Nanobody design against the 24 kD subunit of NADH:ubiquinone oxidoreductase

The target was the 24 kD subunit of NADH:ubiquinone oxidoreductase from the Terrabacteria group, or possibly one domain of it.

Target sequence: MTKENLYLCMGSACHQLGVYEVLPQLQELITRYDLEDKIELKGSFCLETCSVGIVMKFKEKVFTKINPENIETKFQEEILPSILAVVQ

Starting nanobody (VHH), 119 residues: QVQLAETGGGLVQPGGARTLSCAASESISSIFFLGWYRQAPGKPRELVAEITSDGETRYGDSLKGRFTISRDNAANTVNLQMNNLAPEDTALYYCNALRQSGSGLSFYWGQGTQVTVSS

The site comprised His15, Tyr20, Leu23, Pro24 and Gln27 in the target's helices, Tyr7 and Leu41 to Ser44 in its strands, and Met10 and Phase45 in its loops. Numbering is sequential along each chain and follows no antibody scheme. All structures and binding outcomes here are computational predictions, and none was measured. Each mutant was built on and compared with the working design, the best up to that point. Mutated residues always belong to the nanobody, and the residues they touch to the target.

The first mutant had valine in place of both Leu105 and Phe107 in CDR3. Leu105 had lain along Gly43, Ser44 and Phe45, with a backbone hydrogen bond to Gly43, while Phe107 covered Met10, Leu23 and Leu41 to Gly43. The calculation strongly disfavored the pair and gave no reliable binding mode. Shrinking both side chains together may have removed too much nonpolar surface.

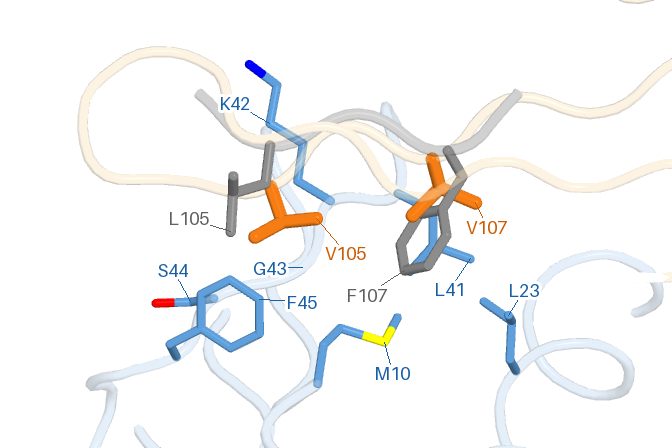
Valines at 105 and 107 near target Met10, Leu23 and Leu41 to Phe45, with old side chains gray, new ones orange and target residues blue. Only one of the repeated predictions is pictured each time, with dashes for its possible hydrogen bonds; a bond that most other predictions lack is treated as absent in the text.

Next came leucine in place of Arg58 in CDR2, which had rested against His15 and Tyr20, and aspartate in place of Ser103 in CDR3, which had no lasting contact. This mutant was predicted to bind better and became the working design. Leu58 touched only Tyr20, a suitable partner for a nonpolar side chain, and Asp103 hydrogen-bonded to Tyr7. Either could explain the gain.

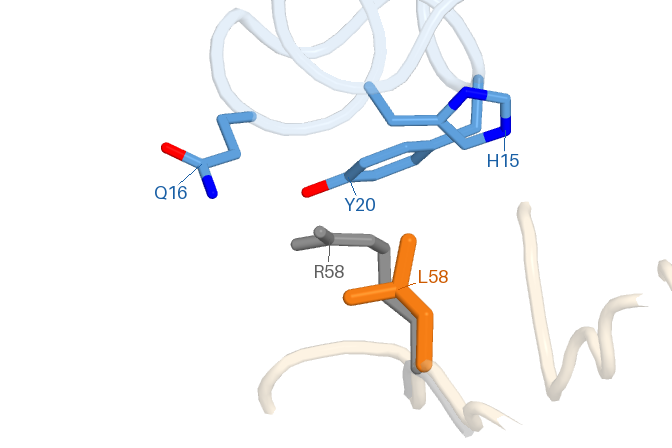
Leucine in place of Arg58, with target His15, Gln16 and Tyr20.

Aspartate in place of Ser106, a CDR3 residue hydrogen-bonded to Lys42, was combined with valine in place of the broadly contacting Phe107. Predicted binding was stronger, and both mutations were kept. Asp106 formed a salt bridge with Lys42, and Val107 touched just Leu23 and Lys42. Nearby, Leu105 traded Ser44 for Met10, and framework Trp109 reached Pro24. The charge pairing probably helped, and valine at 107 was evidently tolerable in this setting.

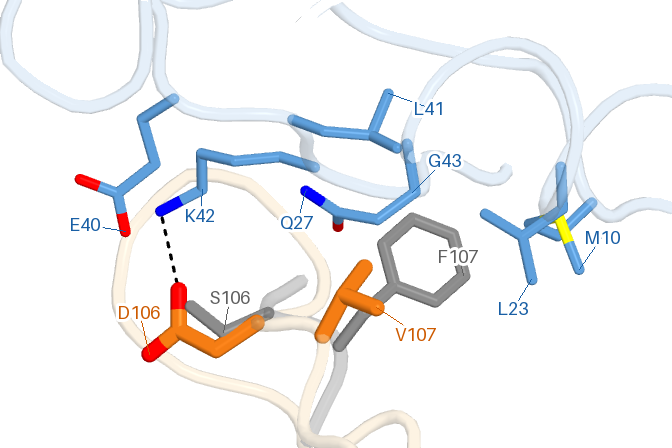
Aspartate at 106 and valine at 107, with target residues including Leu23 and Lys42.

Leucine in place of Phe32, a CDR1 neighbor of Phe45, was tested with isoleucine in place of Leu105, which now touched Met10, Gly43 and Phe45. The result was far inferior by the score. Both positions kept their partners and Ile105 added Ser44, but Phe33 lost Met10 and Asp103 lost Tyr7. Isoleucine branches close to the backbone and may have shifted the loop.

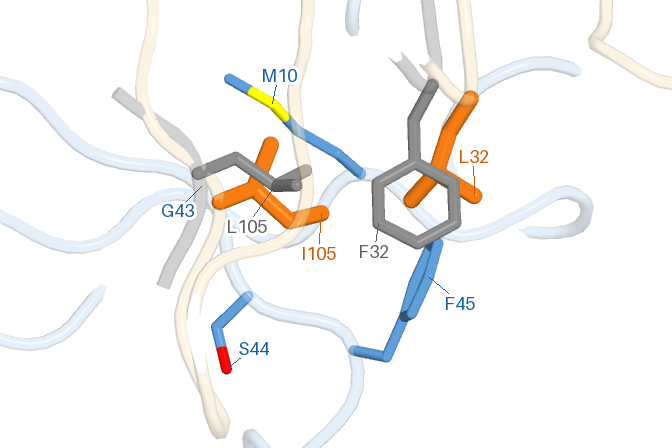
Leucine at 32 and isoleucine at 105, with target Met10 and Gly43 to Phe45.

Another mutant had tyrosine in place of Phe33, which sat in CDR1 against Met10, His15 and Phe45, and serine in place of Asp106, the partner of Lys42. It was predicted to bind much worse and could not be placed with confidence. The salt bridge was no longer possible, and the added hydroxyl may have been awkward in a largely nonpolar patch.

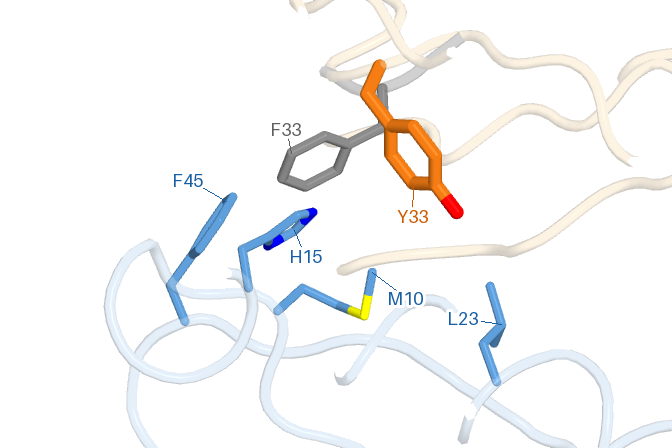
Tyrosine in place of Phe33, overlaid on the working design's pose, with target Met10, His15, Leu23 and Phe45.

Methionine in place of Leu98 in CDR3 accompanied phenylalanine in place of Leu105. Both leucines had touched Met10. Predicted binding was much weaker. Met98 retained that contact, whereas Phe105 held the Gly43 backbone bond but exchanged Met10 for Ser44, and Trp109 left Pro24. The ring may have fitted beside Met10 less well than leucine.

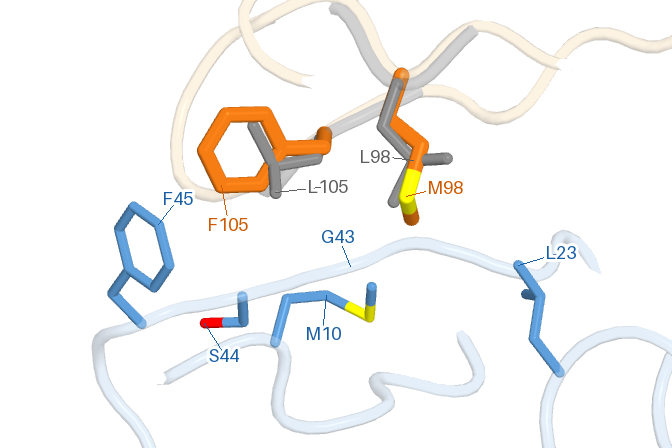
Methionine at 98 and phenylalanine at 105, with target Met10, Leu23 and Gly43 to Phe45.

Tyrosine in place of Leu58, which leaned on Tyr20, was paired with glutamate in place of Leu105, between Met10 and Phe45. This combination was heavily disfavored by the calculation, and its pose was uncertain. Burying a carboxylate among nonpolar side chains is costly, making Glu105 a plausible cause.

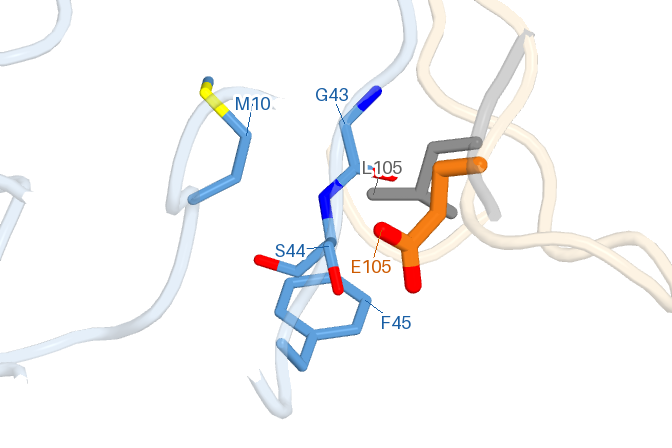
Glutamate in place of Leu105, with target Met10 and Gly43 to Phe45.

Valine in place of Phe32, next to Phe45, came with serine in place of Gly104, a CDR3 residue that only grazed Lys42 and Gly43. The mutant was superior by the score and took over as the working design. Val32 still reached Phe45, so that contact did not require a ring. Ser104 settled against Tyr7, while Asp103 let go of it. Serine may also have steadied the loop, being less flexible than glycine.

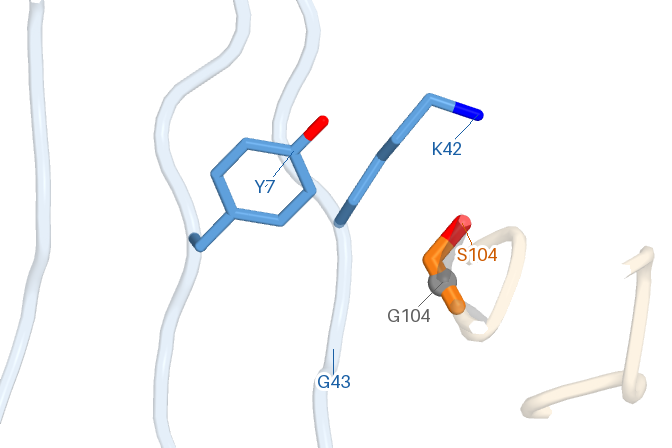
Serine in place of Gly104, with target Tyr7, Lys42 and Gly43.

Tyrosine then went in place of both Phe33, against Met10, His15 and Phe45, and the salt-bridged Asp106. Predicted binding was far weaker. Tyr33 stayed on His15 and Phe45 and hydrogen-bonded to the Met10 backbone, while Tyr106 lay against Lys42 and hydrogen-bonded to it. These neutral bonds apparently did not make up for the lost charge pair and the nonpolar contact with Met10.

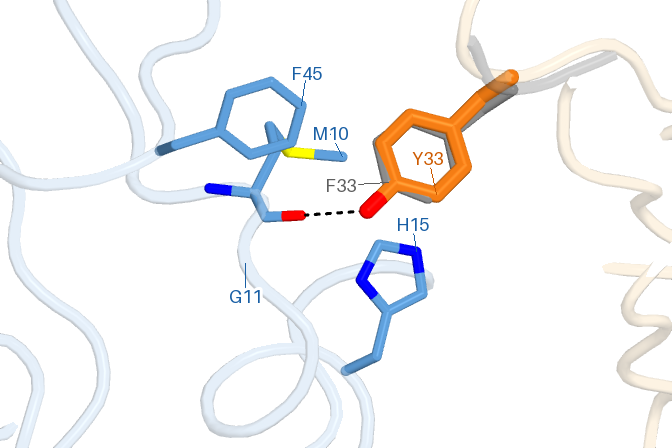
Tyrosine in place of Phe33, with target Met10, Gly11, His15 and Phe45.

Isoleucine in place of Gln100, which brushed Phe45 from CDR3, was joined by serine in place of Leu105, on Met10, Gly43 and Phe45. The mutant was predicted to bind far worse, with no dependable pose. Serine was probably too small and polar to fill the space leucine had occupied.

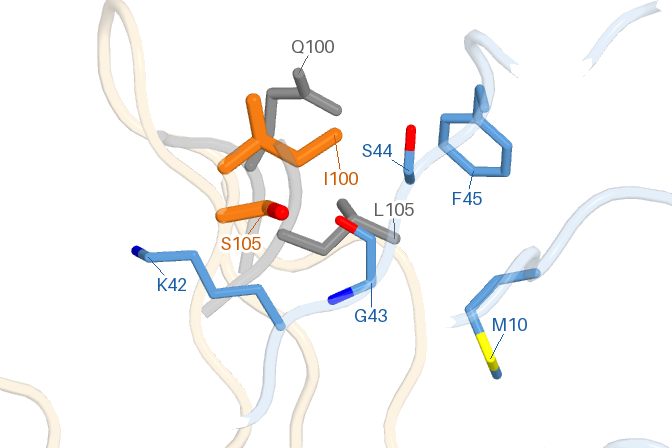
Isoleucine at 100 and serine at 105, overlaid on the working design's pose, with target Met10 and Lys42 to Phe45.

Tyrosine in place of both Leu105 and Asp106 altered the stretch that held Met10, Lys42, Gly43 and Phe45. By the score this was greatly inferior, and no convincing complex emerged. Adjacent bulky rings may have crowded the target strand, besides removing the negative charge.

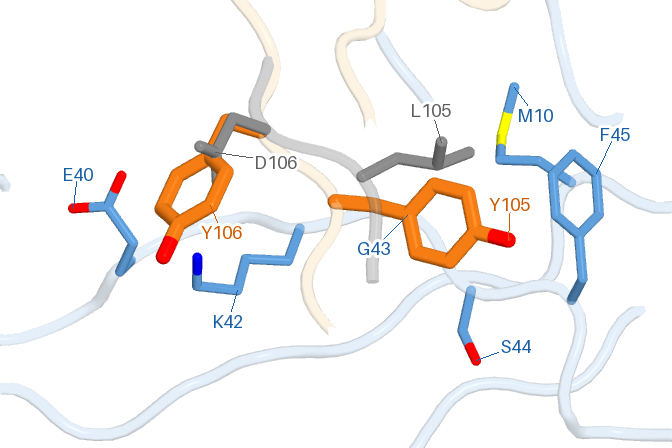
Tyrosines at 105 and 106, overlaid on the working design's pose, with target Met10, Glu40 and Lys42 to Phe45.

A further mutant carried tyrosine in place of Leu58, beside Tyr20, and tryptophan in place of Asp106, opposite Lys42. It was strongly disfavored by the calculation. Tyr58 touched His15 instead of Tyr20, and Trp106 spread over Glu40 and Lys42. Covering the lysine seemed a poor substitute for pairing with its charge, though the change at 58 may also have mattered.

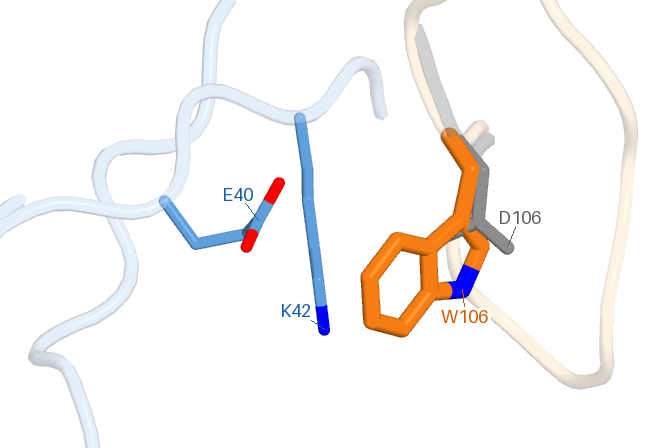
Tryptophan in place of Asp106, with target Glu40 and Lys42.

Glutamate in place of Asp103, by now without a stable partner, was tried with isoleucine in place of Leu105, on Met10, Gly43 and Phe45. Predicted binding was weaker. Glu103 merely skimmed Ser44, Ile105 again kept leucine's contacts and added Ser44, and Gln100 settled on Phe45. However, Phe33 lost Met10, Val107 lost Lys42 and Trp109 lost Pro24. Both Ile105 mutants thus separated Phe33 from Met10, suggesting that side-chain shape at 105 affected the surrounding fit.

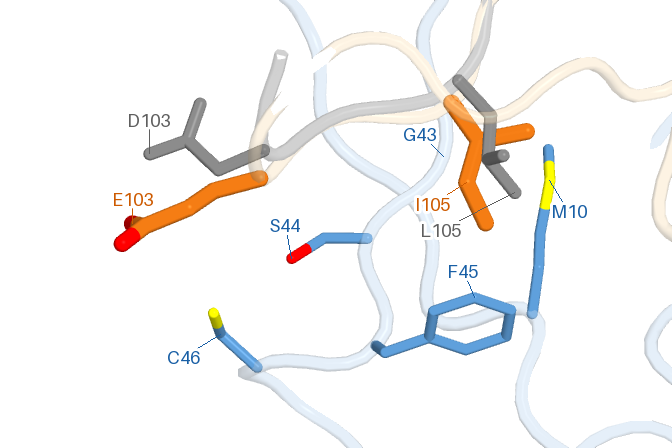
Glutamate at 103 and isoleucine at 105, with target Met10 and Gly43 to Cys46.

Methionine in place of Phe33 and isoleucine in place of Asp106 changed the ring on Met10, His15 and Phe45 and the charge facing Lys42. The pair was predicted to bind much worse, and its placement was unreliable. A flexible chain may have replaced the flat ring poorly, and isoleucine could not form a salt bridge.

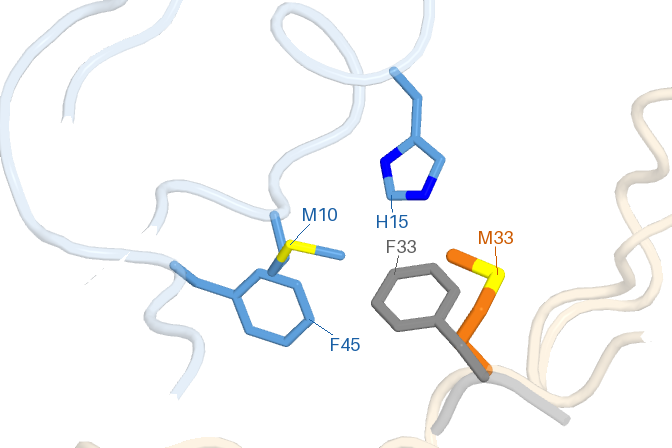
Methionine in place of Phe33, with target Met10, His15 and Phe45.

Serine in place of Glu50, which hydrogen-bonded from CDR2 to His15, was combined with isoleucine in place of Asn96, a CDR3 residue in marginal contact with Leu23. The calculation disfavored this by a wide margin. Ser50 found no steady partner, and Ile96 came no more firmly onto Leu23. Phe33 left Met10, His15 and Phe45 for Tyr20, and framework Tyr37 hydrogen-bonded to the Tyr20 backbone. The Glu50 bond may have been helping to hold the nanobody in position.

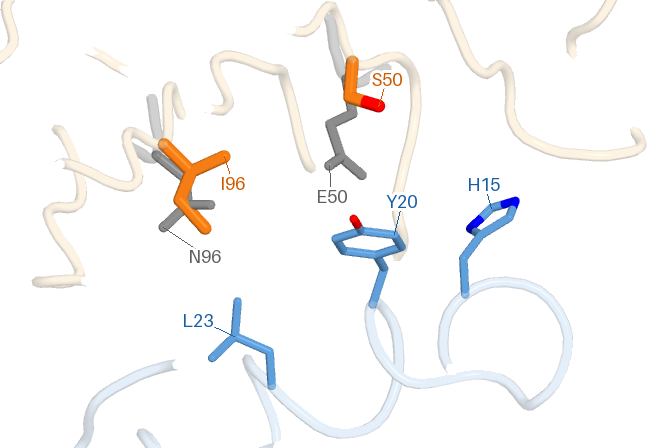
Serine at 50 and isoleucine at 96, with target His15, Tyr20 and Leu23.

Isoleucine in place of Phe33 and glycine in place of Leu98 changed residues that shared Met10 as a partner. This mutant was far inferior by the score and lacked a trustworthy pose. Losing both the ring and the leucine side chain probably left Met10 poorly covered.

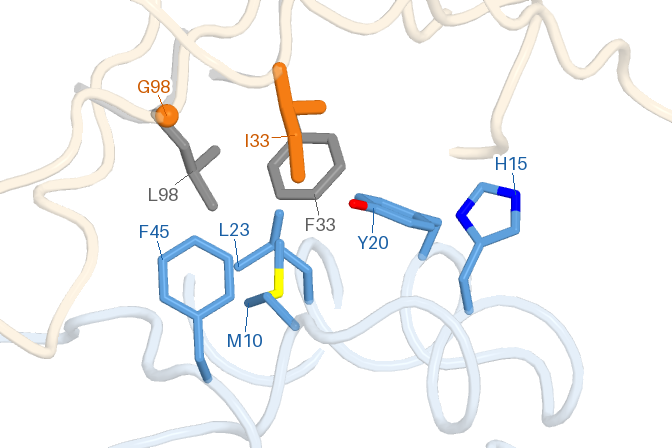
Isoleucine at 33 and glycine at 98, with target residues including Met10, His15 and Phe45.

Leucine in place of Phe33, on Met10, His15 and Phe45, was paired with phenylalanine in place of Val107, on Leu23 and Lys42. Predicted binding was much weaker. Phe107 recovered its original broad footprint, Ser104 gained Lys42 and Leu105 gained Ser44, but Leu33 only grazed His15 and Trp109 lost Pro24. Extra contact around the strand apparently could not offset the loss at 33.

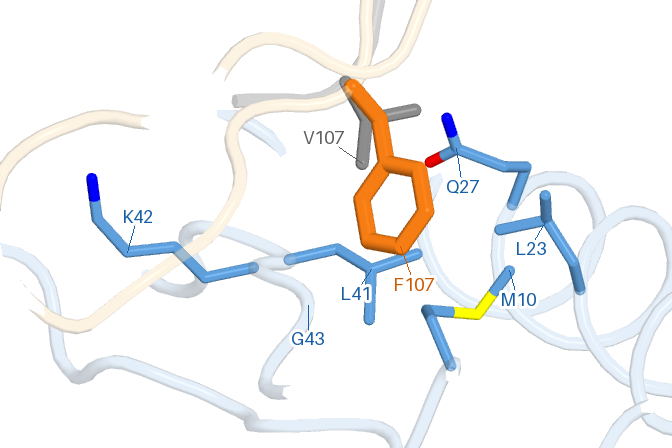
Phenylalanine in place of Val107, with target Met10, Leu23, Gln27 and Leu41 to Gly43.

The best design overall carried Val32, Leu58, Asp103, Ser104, Asp106 and Val107. It was predicted to bind far better than the starting nanobody, with moderate confidence in the modelled interface.

Final sequence: QVQLAETGGGLVQPGGARTLSCAASESISSIVFLGWYRQAPGKPRELVAEITSDGETLYGDSLKGRFTISRDNAANTVNLQMNNLAPEDTALYYCNALRQSGDSLDVYWGQGTQVTVSS

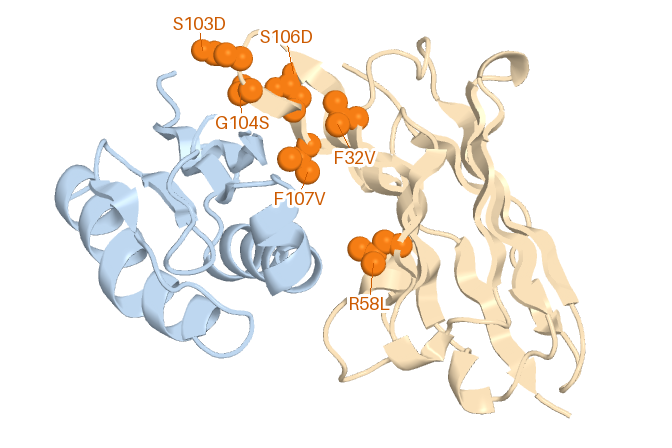
The final complex, with the target pale blue, the nanobody pale orange and side chains that differ from the start as orange spheres.

Because mutations came in pairs, no residue's contribution was isolated. Taken together, the predictions favored nonpolar cover for the target's Met10 and Phe45, supplied chiefly by the nanobody's Phe33 ring and Leu105, with help from Leu98 and Val32. Leu105 also made the backbone bond to Gly43. They favored acidic side chains at 106 and 50, facing the target's Lys42 and His15, along with serine at 104 against Tyr7, leucine at 58 against Tyr20, and a nonpolar residue at 107, where valine sufficed. The unmutated framework residues Tyr37, Arg45, Leu47 and Trp109 covered the target's Tyr20, Leu23, Pro24 and Gln27. The calculation disfavored every mutant that replaced Phe33, Leu105 or Asp106, even with a similar side chain at 33 or 105, so those are the changes to avoid first, followed by shortening Glu50, replacing Leu98 or putting tyrosine at 58.